A binder for this site must cover exposed proline, isoleucine and leucine side chains while also accommodating the glutamates, lysine and arginine among them. The surface, part helix and part loop, belongs to a Cro/CI family transcriptional regulator from Burkholderiales.

Target sequence: MKHPIEKAAEIAGSEKALADWLGVTKAAVWQWKQEGRQPPIEHCPVIEKKTGGVVSRRELRPNDWAQIWPELVPLGQQELPNV

Starting design, a 92-residue minibinder: MSEEQKKLVERVKKLIENREEAFEGLERLLEKADDLDDLKYFLKILERSLESRKFLIEKYIKDPKEYAELKRKIEFDEKRIKRYKKKIEAKQ

Predicted structure:
Amino acid sequence: MKHPIEKAAEIAGSEKALADWLGVTKAAVWQWKQEGRQPPIEHCPVIEKKTGGVVSRRELRPNDWAQIWPELVPLGQQELPNV
Amino acid sequence: MSEEQKKLVERVKKLIENREEAFEGLERLLEKADDLDDLKYFLKILERSLESRKFLIEKYIKDPKEYAELKRKIEFDEKRIKRYKKKIEAKQ
Repeated sequence: MKHPIEKAAEIAGSEKALADWLGVTKAAVWQWKQEGRQPPIEHCPVIEKKTGGVVSRRELRPNDWAQIWPELVPLGQQELPNV
Repeated sequence: MSEEQKKLVERVKKLIENREEAFEGLERLLEKADDLDDLKYFLKILERSLESRKFLIEKYIKDPKEYAELKRKIEFDEKRIKRYKKKIEAKQ
């Protein structure tokens, strides 16, 4: 399965191009692909927009997107019960 | 307040904190943005984050001191959003 950062880099043209989009180093982009790593929260909407939605905020942060972006949480998947 | 309700409130406060962090991070990038389409796109995300935090505070935060602290941050962020809306209007 292709890493979402790899998909974003392909769309941008290279890892350097992706880094330029975000104003970060190529090394930072490389680190986000490593086990247990992920892009910082603030860069995820930029990646989503610049890739035209092909790379989503949900797939960039699969373990915590619902806690970060409320508009992405579908009905029936709310983290908090209605109590 | 029951133990279950205390646990719920703690989960709500963590959720608010995560969304405050997300707001602050994106807001810093928005300060540097000059493209009108980017400004509109990212502002929508900031507005949704803010509206969610307001909902959570009103529904779940009963302690007056905690409410006041969280509300103060909401009011600060509302002023930031108004500033960006004026920037967008000036560019149109």

All structures and effects described here come from a structural model, so they are plausible predictions that no experiment has verified.

The binder meets the target with helices 1 and 2. Each mutant is made from, and compared with, the parent sequence, meaning the best design so far. Swaps are carried forward only when the mutant improves on it.

## Mutant 1: N18G

For this binder, N18G is predicted to hinder binding greatly. Asn18, on binder helix 1, only grazes target Gln67, yet the mutant cannot be placed reliably on the target. So faint a contact hardly explains the loss; glycine's flexibility may instead destabilize the helix.

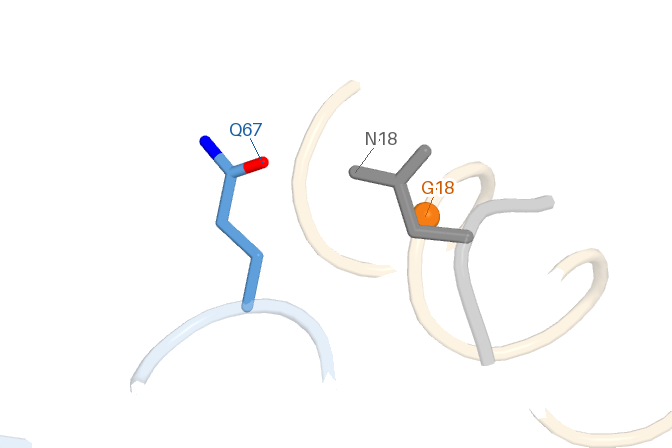
N18G beside target Gln67, with the old side chain in gray, the new in orange and target residues in blue. Each close-up shows one of several predicted models, with close polar atoms joined by dashes; the description keeps to bonds found in a majority of the models.

## Mutant 2: F42M, E66D, R72E

With F42M, E66D and R72E introduced, predicted affinity falls sharply. Phe42 on binder helix 2 covers target Pro45, Val46 and Lys49, whereas methionine merely brushes Val46. Binder Arg11 gains a contact with target Pro81. The lost aromatic packing is a likely cause, but the two helix 3 swaps, though lacking steady target contacts, could affect the fold.

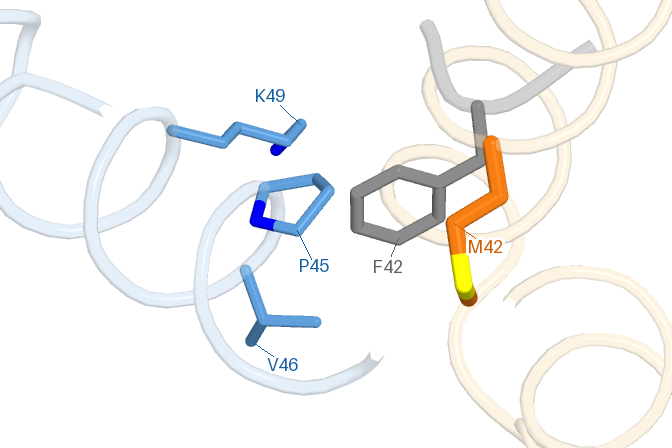
F42M with target Pro45, Val46 and Lys49.

## Mutant 3: L15T

Next is L15T, and modelled affinity worsens. Leu15 on binder helix 1 rests against target Gln67 and Leu80. Threonine scarcely reaches Gln67 and is probably too short and polar for this spot. A new hydrogen bond from binder Asn18 to target Gln67 does not make up the difference.

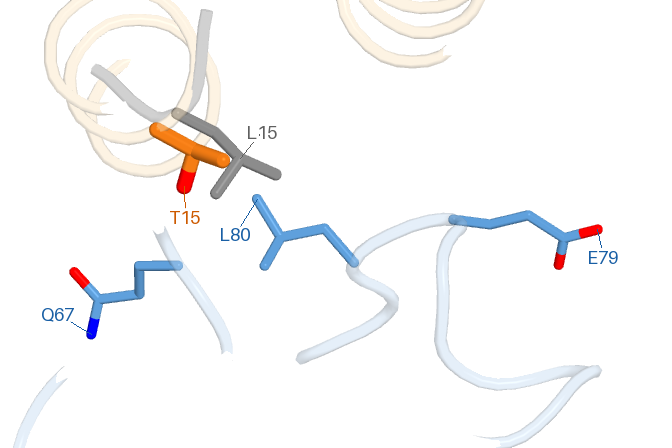
L15T with target Gln67, Glu79 and Leu80.

## Mutant 4: G25R, Y41D, Y60L

By the model's reckoning, the G25R, Y41D, Y60L mutant binds far more weakly than the parent sequence. On binder helix 2, Tyr41 hydrogen-bonds to target Glu48 and leans on Lys49, while Tyr60 hydrogen-bonds to the target backbone at Pro81. Binder Gly25 skims target Glu42. The mutant has no dependable pose. Aspartate may repel Glu48, but the three effects cannot be separated.

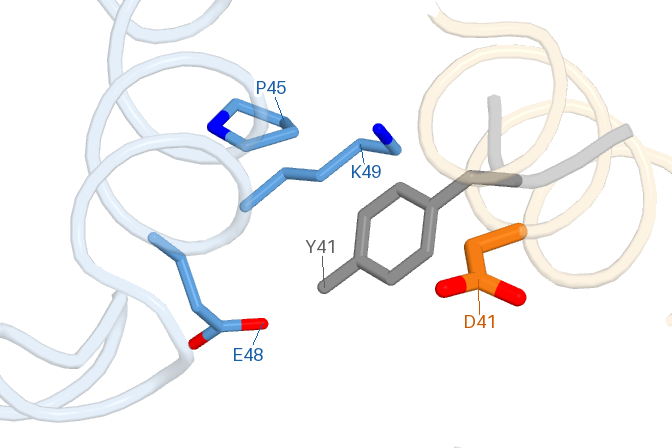
Y41D, overlaid on the parent's pose, with target Pro45, Glu48 and Lys49.

## Mutant 5: R19S

R19S is expected to hinder binding severely. Arg19 on binder helix 1 hydrogen-bonds to the target backbone at Ala66 and Gln67 and lies against Ile68 and Pro70. With serine, no convincing complex forms. The position seems to need arginine's long stem tipped with hydrogen-bond donors.

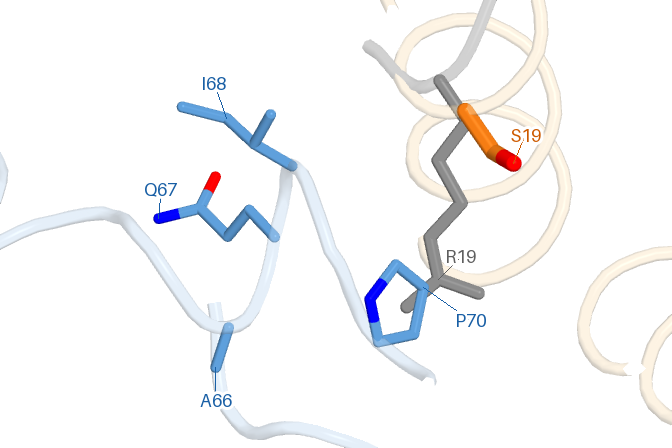
R19S with target Ala66, Gln67, Ile68 and Pro70.

## Mutant 6: I45L

With I45L in place, computed affinity drops steeply. Ile45 on binder helix 2 sits against target Pro45 and Arg57; with leucine, the binder's placement becomes uncertain. The two side chains are isomers, so the position of the branch probably matters to the fit.

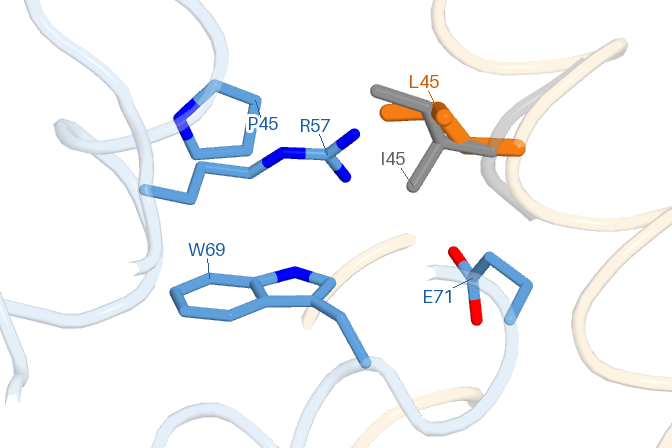
I45L with target Pro45, Arg57, Trp69 and Glu71.

## Mutant 7: R19V

Consider R19V: predicted affinity is much worse. Valine keeps the contact with target Pro70, but its side chain cannot form hydrogen bonds. Binder Phe42 and Ile45 also lose target Lys49 and Pro45, respectively, while binder Leu29 gains target Val46. Nonpolar contact alone apparently cannot replace arginine.

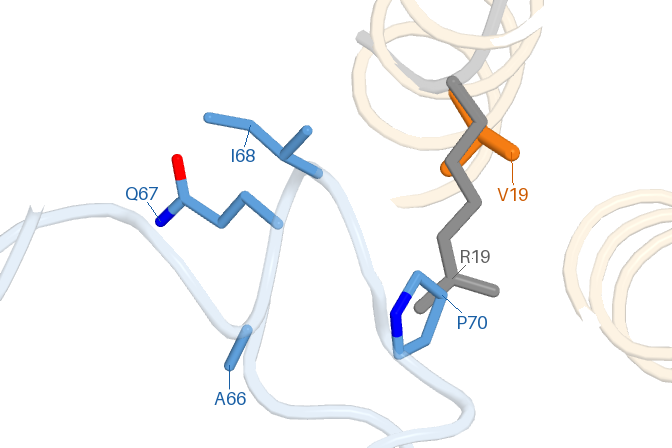
R19V with target Ala66, Gln67, Ile68 and Pro70.

## Mutant 8: L26R

The model makes L26R a far weaker binder than the parent sequence. Leu26 on binder helix 1 presses on target Pro45, and the mutant finds no settled pose. Burying a charge against that nonpolar ring is probably costly.

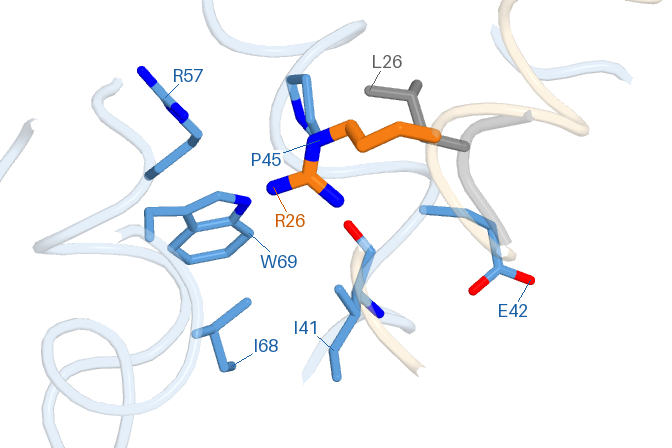
L26R, overlaid on the parent's pose, with target Ile41, Glu42, Pro45, Arg57, Ile68 and Trp69.

## Mutant 9: R19H

For this binder, R19H strongly hinders predicted binding. No reliable complex emerges. Histidine can donate hydrogen bonds but, like serine and valine, presumably lacks the reach to engage the target backbone at Ala66 and Gln67.

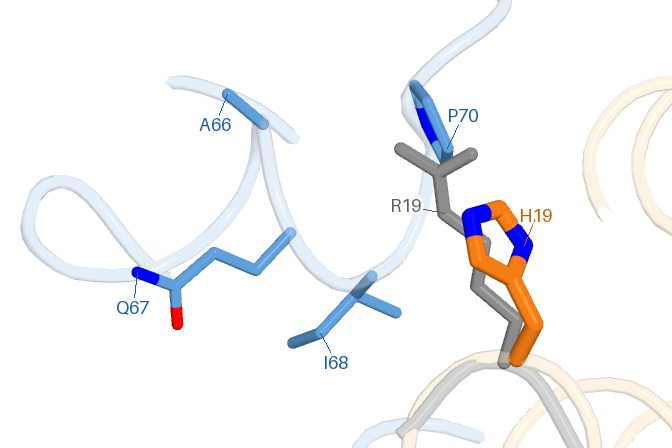
R19H with target Ala66, Gln67, Ile68 and Pro70.

## Mutant 10: V12A

With V12A introduced, modelled affinity rises. Val12 on binder helix 1 packs against target Leu80, which alanine only grazes. Reduced contact does not explain the gain, though alanine favors helices and may relieve crowding. V12A joins the parent sequence.

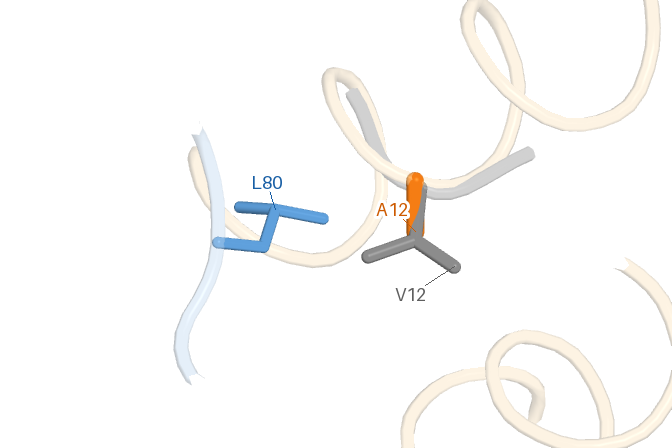
V12A with target Leu80.

## Mutant 11: N18L, S49V, S52M

Now take N18L, S49V and S52M: expected affinity worsens greatly. Binder Leu18 keeps asparagine's contact with target Gln67 and adds Ile68. On binder helix 2, Val49 brushes target Ile68 and Trp69 instead of Pro70, and Met52 stays on Pro70. Binder Leu29 shifts from target Glu42 to Val46. Binder Arg19 loses its hydrogen bond to target Ala66 and its packing against Ile68, which may be the real cost, though no single swap can be blamed.

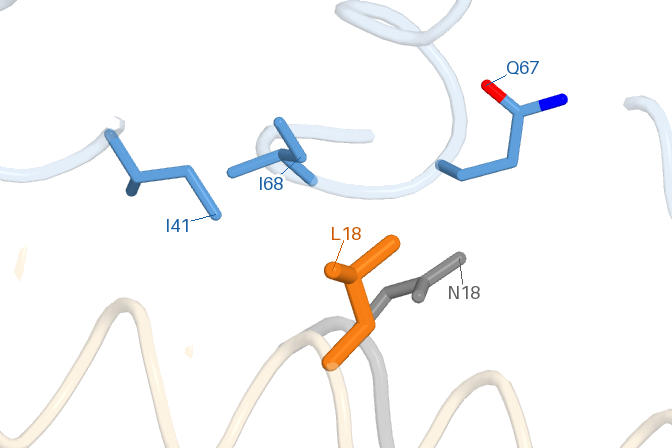
N18L with target Ile41, Gln67 and Ile68.

## Mutant 12: N18G with Ala12

By the model's estimate, N18G binds far more weakly than the current parent sequence. Binder Asn18 now rests on target Gln67, which glycine hardly meets. Binder Glu21 and Leu29 also lose target Ile41 and His43, respectively, consistent with a less stable helix 1.

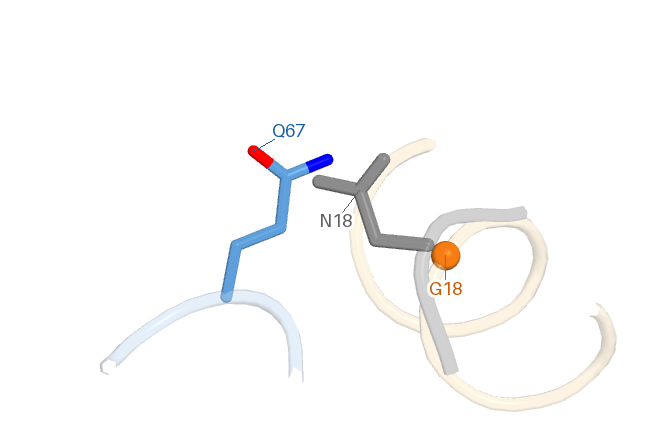
N18G with target Gln67.

## Mutant 13: E10L

E10L is predicted to help binding. Neither residue at this binder helix 1 position contacts the target steadily, and binder Leu29 loses target His43, so the contacts leave the gain unexplained. E10L is carried forward alongside V12A.

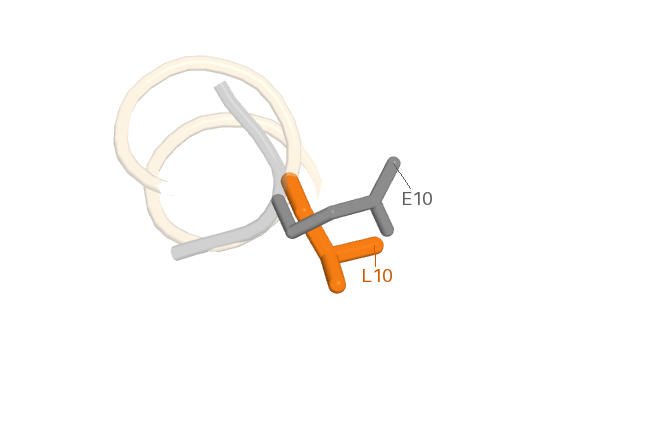
E10L, with no target residue near enough to draw.

## Mutant 14: R11L, S52Q, F55L

With R11L, S52Q and F55L introduced, computed affinity plunges. In the parent sequence, Arg11 on helix 1 forms a salt bridge with target Glu79 and lies against Leu80. Binder Ser52 and Phe55 meet target Pro70 and Asn82, respectively. The mutant cannot be positioned with confidence. Leucine cannot keep the salt bridge, but any of the swaps may contribute.

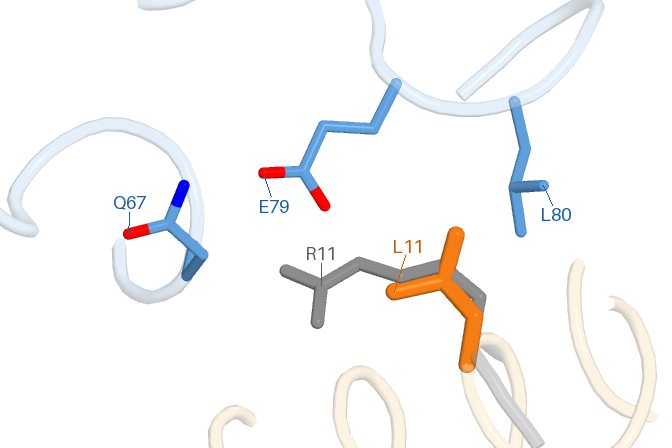
R11L, overlaid on the parent's pose, with target Gln67, Glu79 and Leu80.

## Mutant 15: A22L

Turning to A22L, predicted affinity is much worse. Ala22 on binder helix 1 lightly touches target Ile41 and Ile68, and leucine leaves no trustworthy pose. Light contact need not mean spare room: the larger side chain probably crowds the interface.

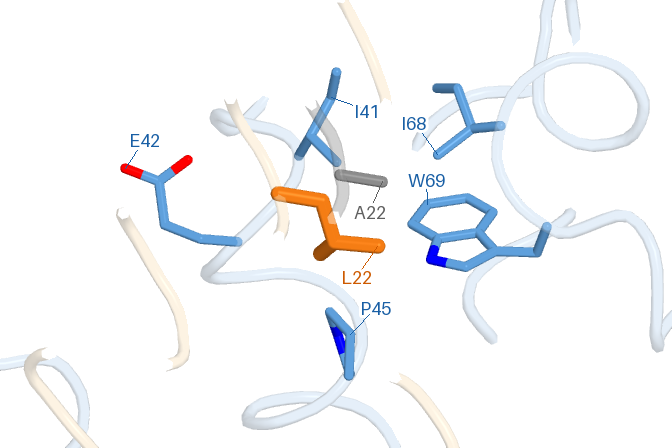
A22L with target Ile41, Glu42, Pro45, Ile68 and Trp69.

## Mutant 16: E21L, R48H, K59R

By the model's reckoning, the E21L, R48H, K59R mutant is a stronger binder than the parent sequence. On binder helix 2, His48 lies against target Glu71 just as arginine does. Binder position 21 gives up its packing on target Ile41, and position 59 its faint touch on Asn82. These contacts neither explain the gain nor single out a swap. All three are kept.

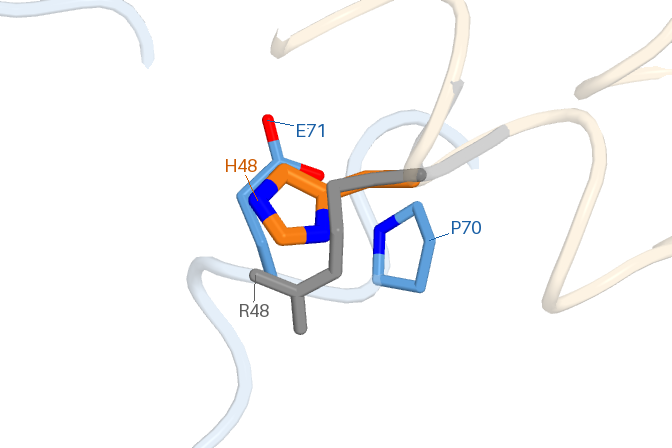
R48H with target Pro70 and Glu71.

## What the target wants

The best design carries E10L, V12A, E21L, R48H and K59R. It is predicted to bind far better than the starting design, with a confidently modelled interface.

Final sequence: MSEEQKKLVLRAKKLIENRELAFEGLERLLEKADDLDDLKYFLKILEHSLESRKFLIERYIKDPKEYAELKRKIEFDEKRIKRYKKKIEAKQ

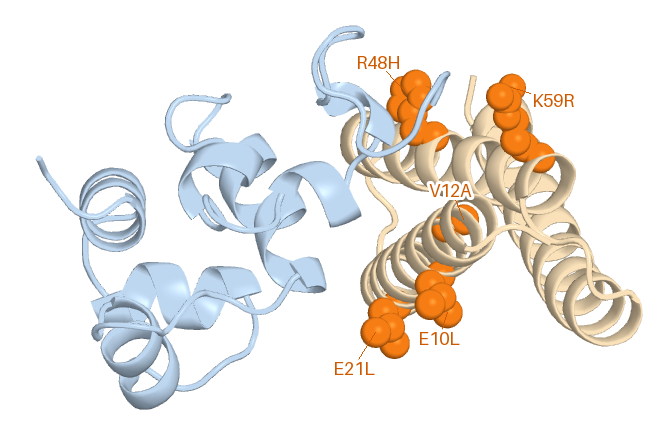
The final complex, with the target pale blue, the binder pale orange and side chains that differ from the start as orange spheres.

The predictions favor arginine at binder position 19, reaching the target backbone at Ala66 and Gln67. They also favor closely fitted nonpolar side chains: binder Leu15 against target Leu80, and binder Leu26, Ile45 and probably Phe42 around target Pro45.

The best design retains polar links from binder Asp38, Tyr41 and Tyr60 to target Lys49, Glu48 and the Pro81 backbone, respectively, although none is tested alone. Small alanine is preferred at binder positions 12 and 22.

In the binder, the predictions argue against glycine at 18, shorter residues at 19, bulk at 22, a small polar residue at 15, positive charge at 26, and even the seemingly mild exchange of isoleucine for leucine at 45.